Shaping a nanobody against a TipAS antibiotic-recognition domain

How does a binder satisfy a mostly helical site where oily aromatic side chains lie among charged groups and exposed backbone? It has to cover the nonpolar surfaces without leaving polar atoms buried and unpaired. Here a nanobody (VHH) faces that problem on a TipAS antibiotic-recognition domain-containing protein from Actinomycetes.

Target sequence: MSALESFDHEQYRDEVVDQWGQEAWSRGQSWWKNLGELGQKSFLAEGSALRSGYASALSAGHTPDSEPVVELVERHRVWITQAWGGTAPTAEQFRGLADMYVADERFARHYGGPENATFVRDAIHAWTSRTTNS

Starting nanobody: QVQLQESGGGLVQPGGSLRLSCAASGRTISTDDMSWFRQAPGKEREFVAVAYAIGGSTFYADSVQGRFTVSRDDAKNTVYLQMNSLKPEDTAVYYCAISQYYAGPYVVHYWGQGTQVTVSA

Predicted structure:
Amino acid sequence: MSALESFDHEQYRDEVVDQWGQEAWSRGQSWWKNLGELGQKSFLAEGSALRSGYASALSAGHTPDSEPVVELVERHRVWITQAWGGTAPTAEQFRGLADMYVADERFARHYGGPENATFVRDAIHAWTSRTTNS
Amino acid sequence: QVQLQESGGGLVQPGGSLRLSCAASGRTISTDDMSWFRQAPGKEREFVAVAYAIGGSTFYADSVQGRFTVSRDDAKNTVYLQMNSLKPEDTAVYYCAISQYYAGPYVVHYWGQGTQVTVSA
């Protein structure tokens, strides 16, 4: 029983602090703990729904900058904003996350493999390029 | 407390089959992407397969594609790995896992205890 794995937020702390700062880490950790079990499951369910949406859009032949995909990216940004305690990522931060989804095997698998992760990255890059001039 | 309990491992001859089960307790897995990993002696833990919660799709490591099938039974809170055409290189401890990487700074991991699979003549 005691050998079962537990929540392991700490193994990524240094990576998070290096990329996003100590405040982002502290807000995210506090936010996650305060969600409770149902809130945590709801948050993970939206993440899975976003992955499924991107995979379906790719399979259907939608381009990364198409309207259905833009809607997914907007939902994705809101989802990240929730995890960041209500602070939306800047365009630079969002592009940085998108690049990591391709570069880090763990994130690529979450999105359905390298091709799918590349589609997600391209979608976010397209979205941030459009909104940078707003 | 979330627990993942694998079962179904054992000793099998090359070419044989095994079906692994992973029963979850402490959370409902219907919205979780459920993964299998394995670790052979002296090697790093490696990805095997994932059954995504939404959309019903799966994804496999190249080394097991076409031989292994991951599936889920959300009503029983259980995920399965059907392993066919087993080879000596499939010998490893197999782990069930929930791991999701969403927003860069935040990671959620739950791991099972593992079940030994040995493929030997």

All structures and binding outcomes here are computed, with each verdict resting on a predicted interface and none on measurement. Numbering runs sequentially along each chain, without an antibody scheme. Every change is to the binder, and each step is compared with the incumbent, the best design so far.

Could T31R boost predicted affinity, given that this CDR1 threonine rests on target A45? No, it likely reduces binding sharply. The variant has no reliable bound model, though one possibility is that arginine is too long to fit against this helix.

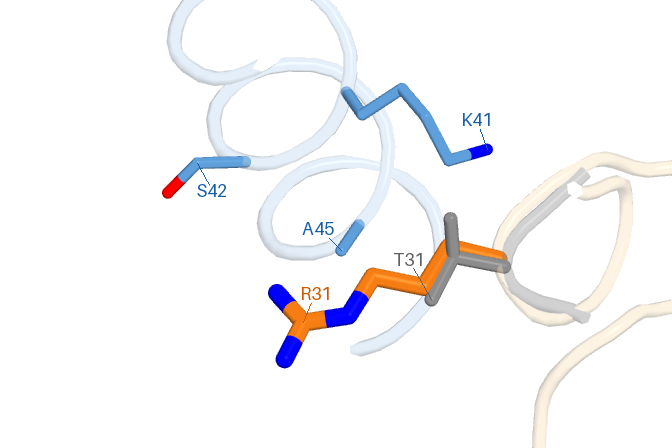
T31R is overlaid on the earlier pose, with the old side chain gray, the new one orange, and target K41, S42 and A45 blue. Each close-up shows one of several predicted models, with close polar atoms joined by dashes; the discussion ignores those that don't recur across predictions.

How does Y110H, at a CDR3 position without steady target contact, alter recognition? Predicted recognition worsens greatly. No dependable complex emerges, and direct contacts do not explain the loss.

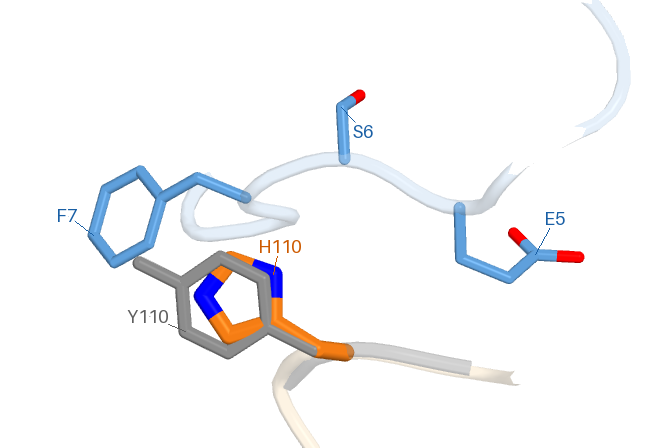
Y110H is overlaid on the earlier pose near target E5, S6 and F7.

Is D33T, which replaces a CDR1 aspartate grazing target S48, R51 and H110, worse at binding than the incumbent? Yes, it is predicted to be far worse. Its placement is uncertain, but losing a negative charge near target R51 may matter.

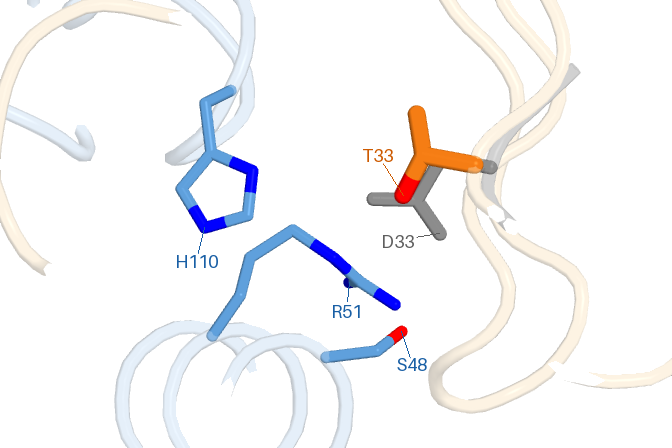
D33T is overlaid on the earlier pose beside target S48, R51 and H110.

Could G55L with F59T boost predicted affinity, when in CDR2 the glycine brushes target S52 and the phenylalanine covers target G112 and G113? No, binding likely falls steeply. The pair yields no trustworthy complex. Crowding at the glycine or loss of the flat ring could be responsible, and this step cannot separate them.

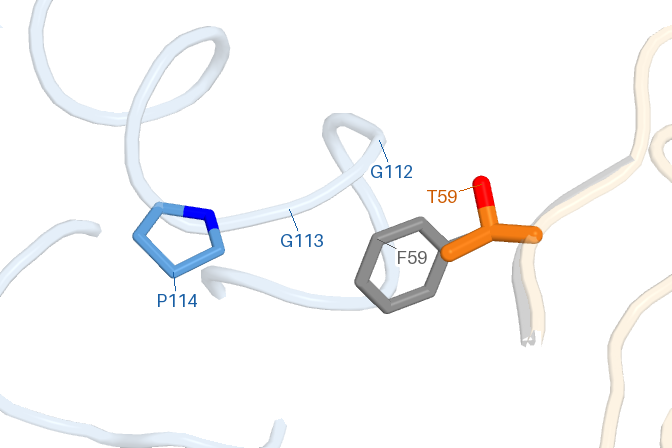
F59T is overlaid on the earlier pose beside target G112, G113 and P114.

How does Q100N alter recognition, where the CDR3 glutamine lies against target L44? Modelled recognition becomes much worse, and no clear binding arrangement remains. Asparagine keeps the amide but is one carbon shorter, which suggests that reach matters.

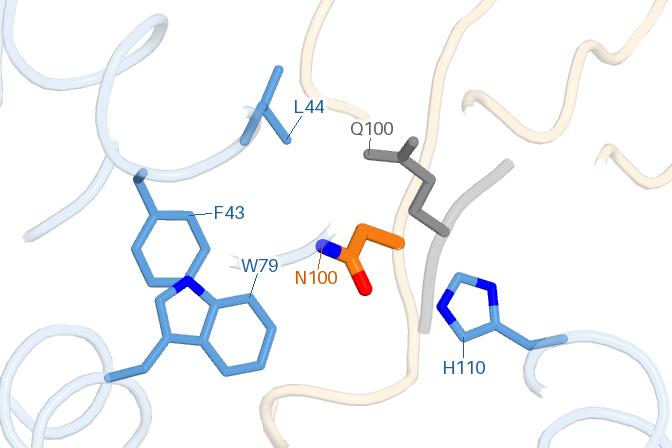
Q100N is shown with target F43, L44, W79 and H110.

Binder Y52, in CDR2, presses on target R51 and G112 and hydrogen-bonds to the backbone of target R109 and G112. Is Y52R a weaker binder than the incumbent? Yes, it is predicted to be much weaker. It cannot be placed reliably, perhaps because it gives up the ring and hydroxyl and brings positive charge near target arginines.

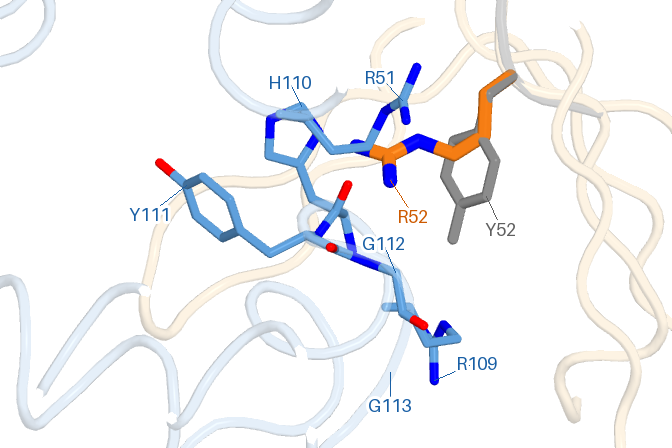
Y52R is overlaid on the earlier pose among target R51, R109 and G112.

Could Y102L boost predicted affinity, where the CDR3 tyrosine leans on target F43 and L44? Yes, it likely boosts binding, and this variant becomes the incumbent. The leucine meets target W32, while binder I54 loses contact with target A49. A smaller, wholly nonpolar side chain may settle more easily into this oily patch.

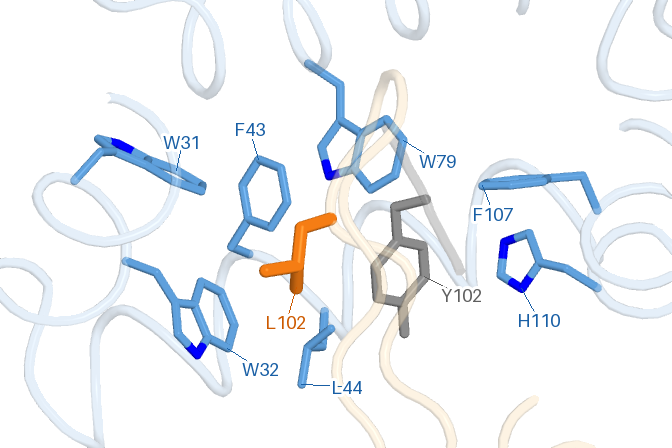
Y102L is shown with target W32, F43, L44 and W79.

In the incumbent, binder D33 forms a salt bridge with target R51, while binder Y110 still lacks a steady partner. How does D33G with Y110P alter recognition? It is predicted to worsen greatly, leaving no credible bound model. The missing charge or altered loop backbones could be the cause, but neither change is tested alone.

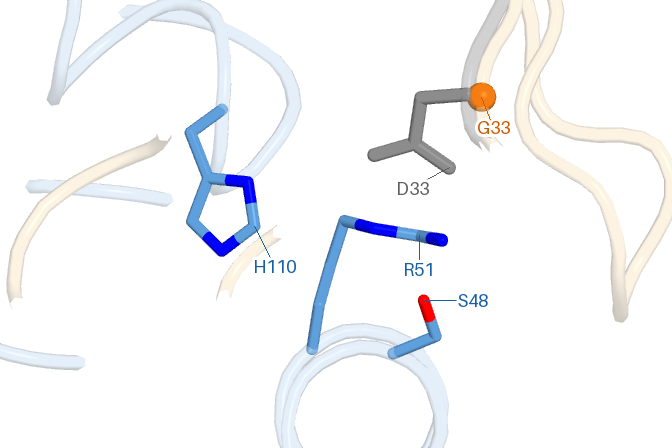
D33G is overlaid on the earlier pose beside target S48, R51 and H110.

Is Y52E worse at binding than the incumbent, whose tyrosine lies on target R51 and hydrogen-bonds to the backbone of target R109? Yes, it is computed to be far worse, with no settled pose. Since both charges fare badly here, loss of the tyrosine itself is a likelier explanation than repulsion alone.

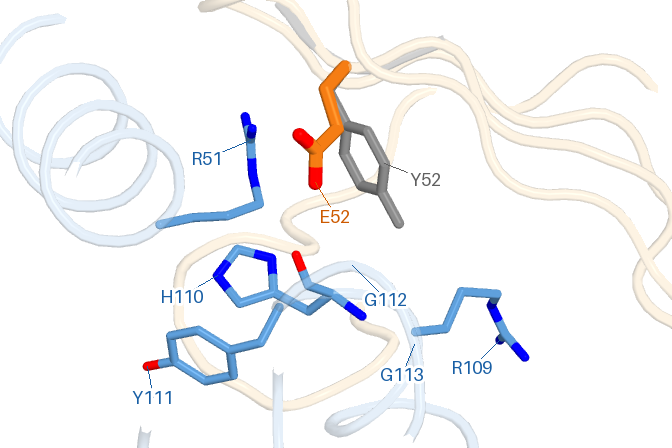
Y52E is overlaid on the earlier pose among target R51, R109 and G112.

Could V108R boost predicted affinity, where the CDR3 valine touches target H9? Yes, binding likely strengthens, and V108R joins Y102L in the incumbent. The arginine lies against target W32, binder Y106 gains contact with target Y12, and a backbone hydrogen bond from binder T28 to target K41 disappears. Arginine's length and flat, charged tip may suit these aromatic surroundings.

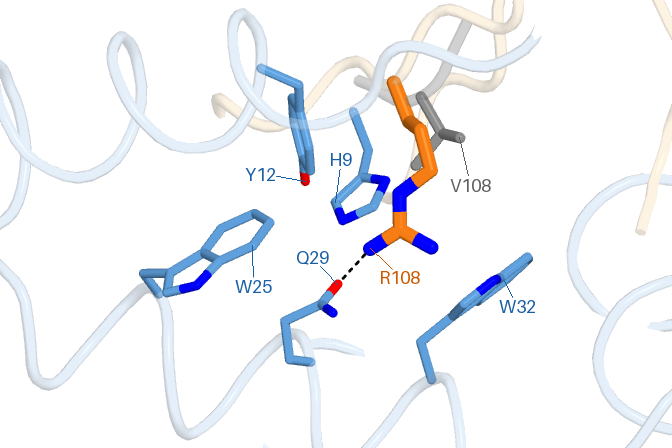
V108R is shown with target H9, Y12 and W32.

Binder T28 in CDR1 only grazes target K41, whereas Y101 in CDR3 contacts target R106, F107 and H110 and hydrogen-bonds to the R106 backbone. How does T28S with Y101D alter recognition? Predicted recognition worsens. The serine has no steady partner, while the aspartate meets target W79 and forms a salt bridge with target R51. Despite some gains elsewhere, binder Y52 and I54 lose their hold on R51, so the bridge may displace useful contacts, although the two changes' effects cannot be separated.

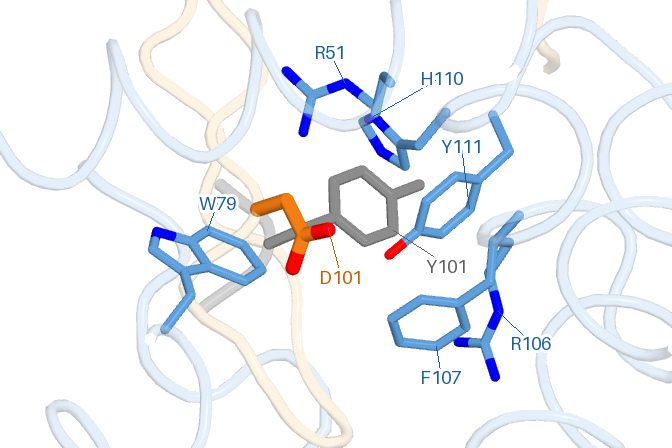
Y101D is shown with target R51, W79, R106, F107 and H110.

Is P105A, which replaces a CDR3 proline nestled against target W20 and L97, worse at binding than the incumbent? Yes, it is expected to be far worse. Alanine keeps only the W20 contact, and binder Y106 parts from target Y12. The proline ring probably both fills space and holds the loop in shape.

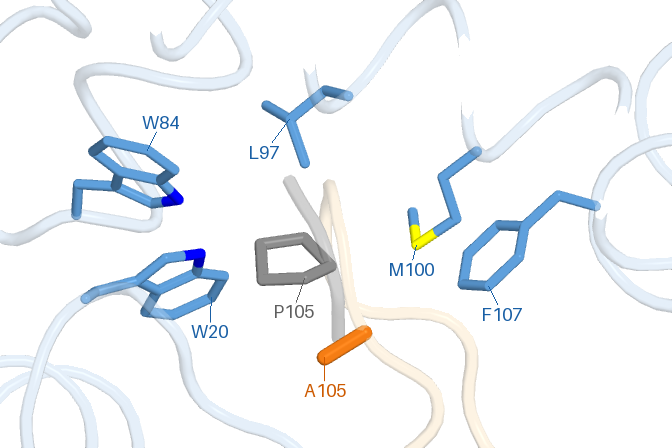
P105A is shown with target W20, W84 and L97.

Could Y101L boost predicted affinity, in place of the tyrosine that engages target R106, F107 and H110? No, it likely reduces binding. Leucine touches target F107, H110 and Y111, but its side chain cannot hydrogen-bond to the R106 backbone. Binder Y52 gains a bond to target G112, while binder Y106 loses target Y12. Nonpolar bulk alone seems an incomplete substitute for tyrosine.

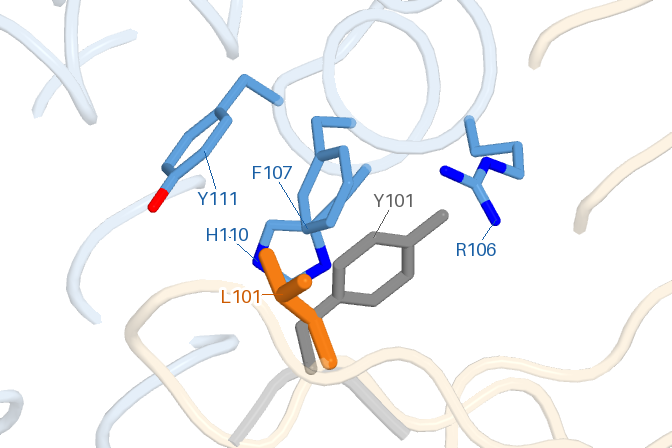
Y101L is shown with target R106, F107, H110 and Y111.

Binder F59 covers target R109, G112, G113 and P114, and binder Y106 in CDR3 meets target Y12 and V16. How does F59Y with Y106A alter recognition? Predicted recognition improves, and both changes enter the incumbent. The new tyrosine keeps all but P114, and the alanine sits against target Y12 and E15. Among other shifts, the backbone of binder A103 regains a hydrogen bond to target W84, and binder P105 reaches target Q19. Less bulk may let CDR3 reseat, but neither change can take the credit alone.

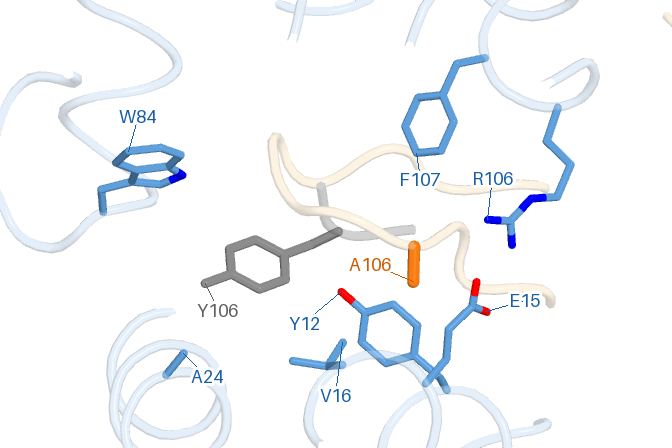
Y106A is shown with target Y12, E15, V16 and W84.

Is A103G worse at binding than the incumbent, whose CDR3 alanine touches target W79 and I80 and bonds through its backbone to target W84? No, they are predicted to be comparable, and the incumbent stays. Glycine keeps the hydrogen bond but loses the packing, so the methyl group may add little, or contact shifts elsewhere may offset its loss.

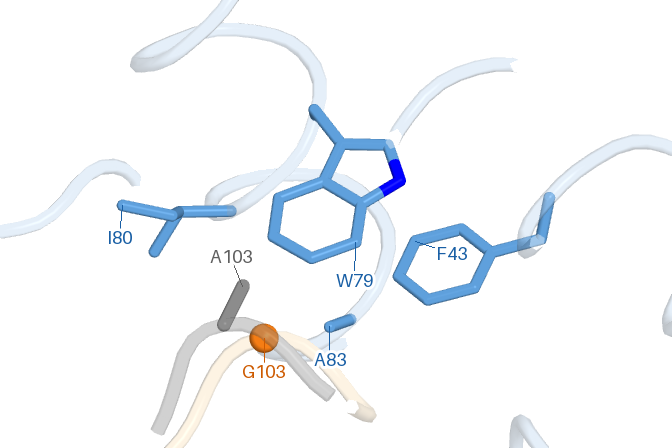
A103G is shown with target F43, W79, I80 and A83.

Binder Y101 now contacts target F107, H110 and the R106 backbone, while binder P105 rests on target Q19 and W20. Could Y101G with P105E boost predicted affinity? No, binding likely drops sharply. The glycine backbone bonds to target H110, the glutamate merely skims target W20 and F107, and binder Y52 and I54 shift away from target R51. Removing a ring and putting charge in an oily region could both contribute.

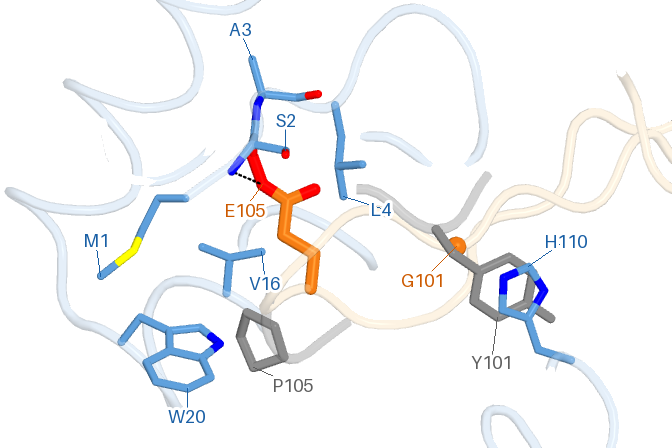
P105E and Y101G are shown with target V16, W20 and H110.

How does Y52N alter recognition, given the tyrosine's contacts with target R51 and the R109 backbone? Modelled recognition worsens greatly. Asparagine preserves the bond to R109, but packing on R51 vanishes, as do binder I54's contacts with target A49 and R51. The hydrogen bond seems insufficient without the ring.

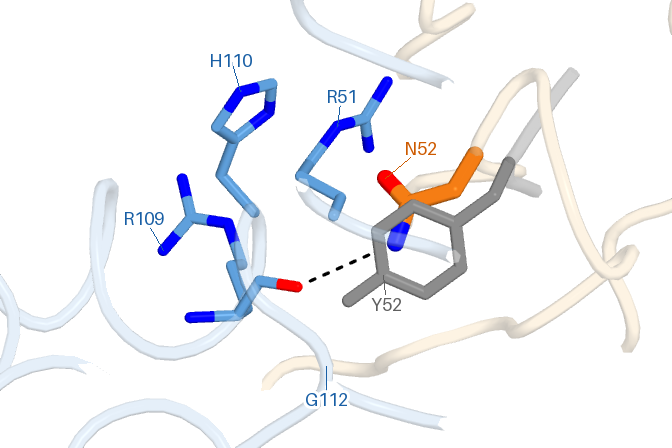
Y52N is shown with target R51, R109, H110 and G112.

Is Y52R worse at binding when made in the present incumbent, where the tyrosine still links target R51 and R109? Yes, it is again predicted to be far worse, with no reliable placement. The changes adopted elsewhere apparently do not relieve the need for this ring.

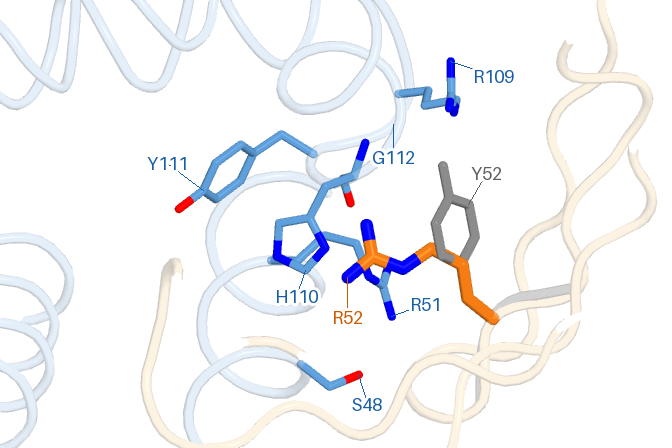
Y52R is overlaid on the earlier pose among target S48, R51, R109 and H110.

The best design overall carries F59Y, Y102L, Y106A and V108R. It has a confidently modelled interface and is predicted to bind far better than the starting nanobody.

Final sequence: QVQLQESGGGLVQPGGSLRLSCAASGRTISTDDMSWFRQAPGKEREFVAVAYAIGGSTYYADSVQGRFTVSRDDAKNTVYLQMNSLKPEDTAVYYCAISQYLAGPAVRHYWGQGTQVTVSA

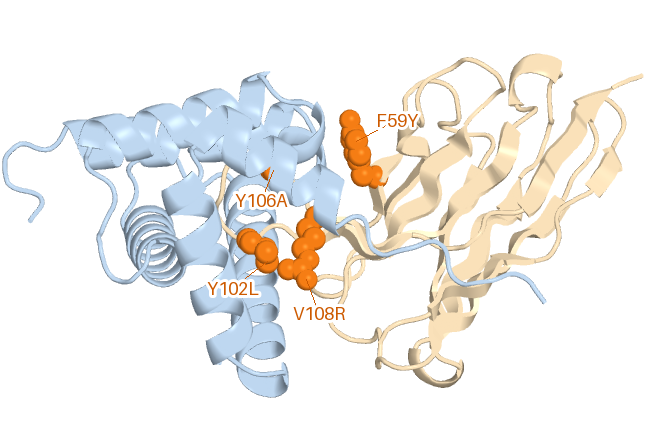
The final complex shows the target in pale blue and the binder in pale orange, with side chains that differ from the start as orange spheres.

For this target, the predictions favor a CDR3 that fits closely among aromatic side chains. That means leucine at binder position 102 against target W32 and F43, proline at 105 against target W20, and a long arginine at 108, which ends up against target Y12. They also favor tyrosines at binder positions 52 and 101, each combining ring packing with a hydrogen bond to the target backbone. Tyrosine at 59 and a small alanine at 106 are supported as a pair, while 103 accepts alanine or glycine, keeping its backbone bond to target W84. Binder I54 lies along the helix bearing target R51, and framework F37 and F47 rest on target R109, though these three positions go untested.

The predictions disfavor trading the tyrosines at binder positions 52 and 101 for charged or smaller residues, removing P105, shortening Q100, or placing arginine at 31. They also favor keeping binder D33 and Y110, since a residue with little direct contact is not necessarily free to change.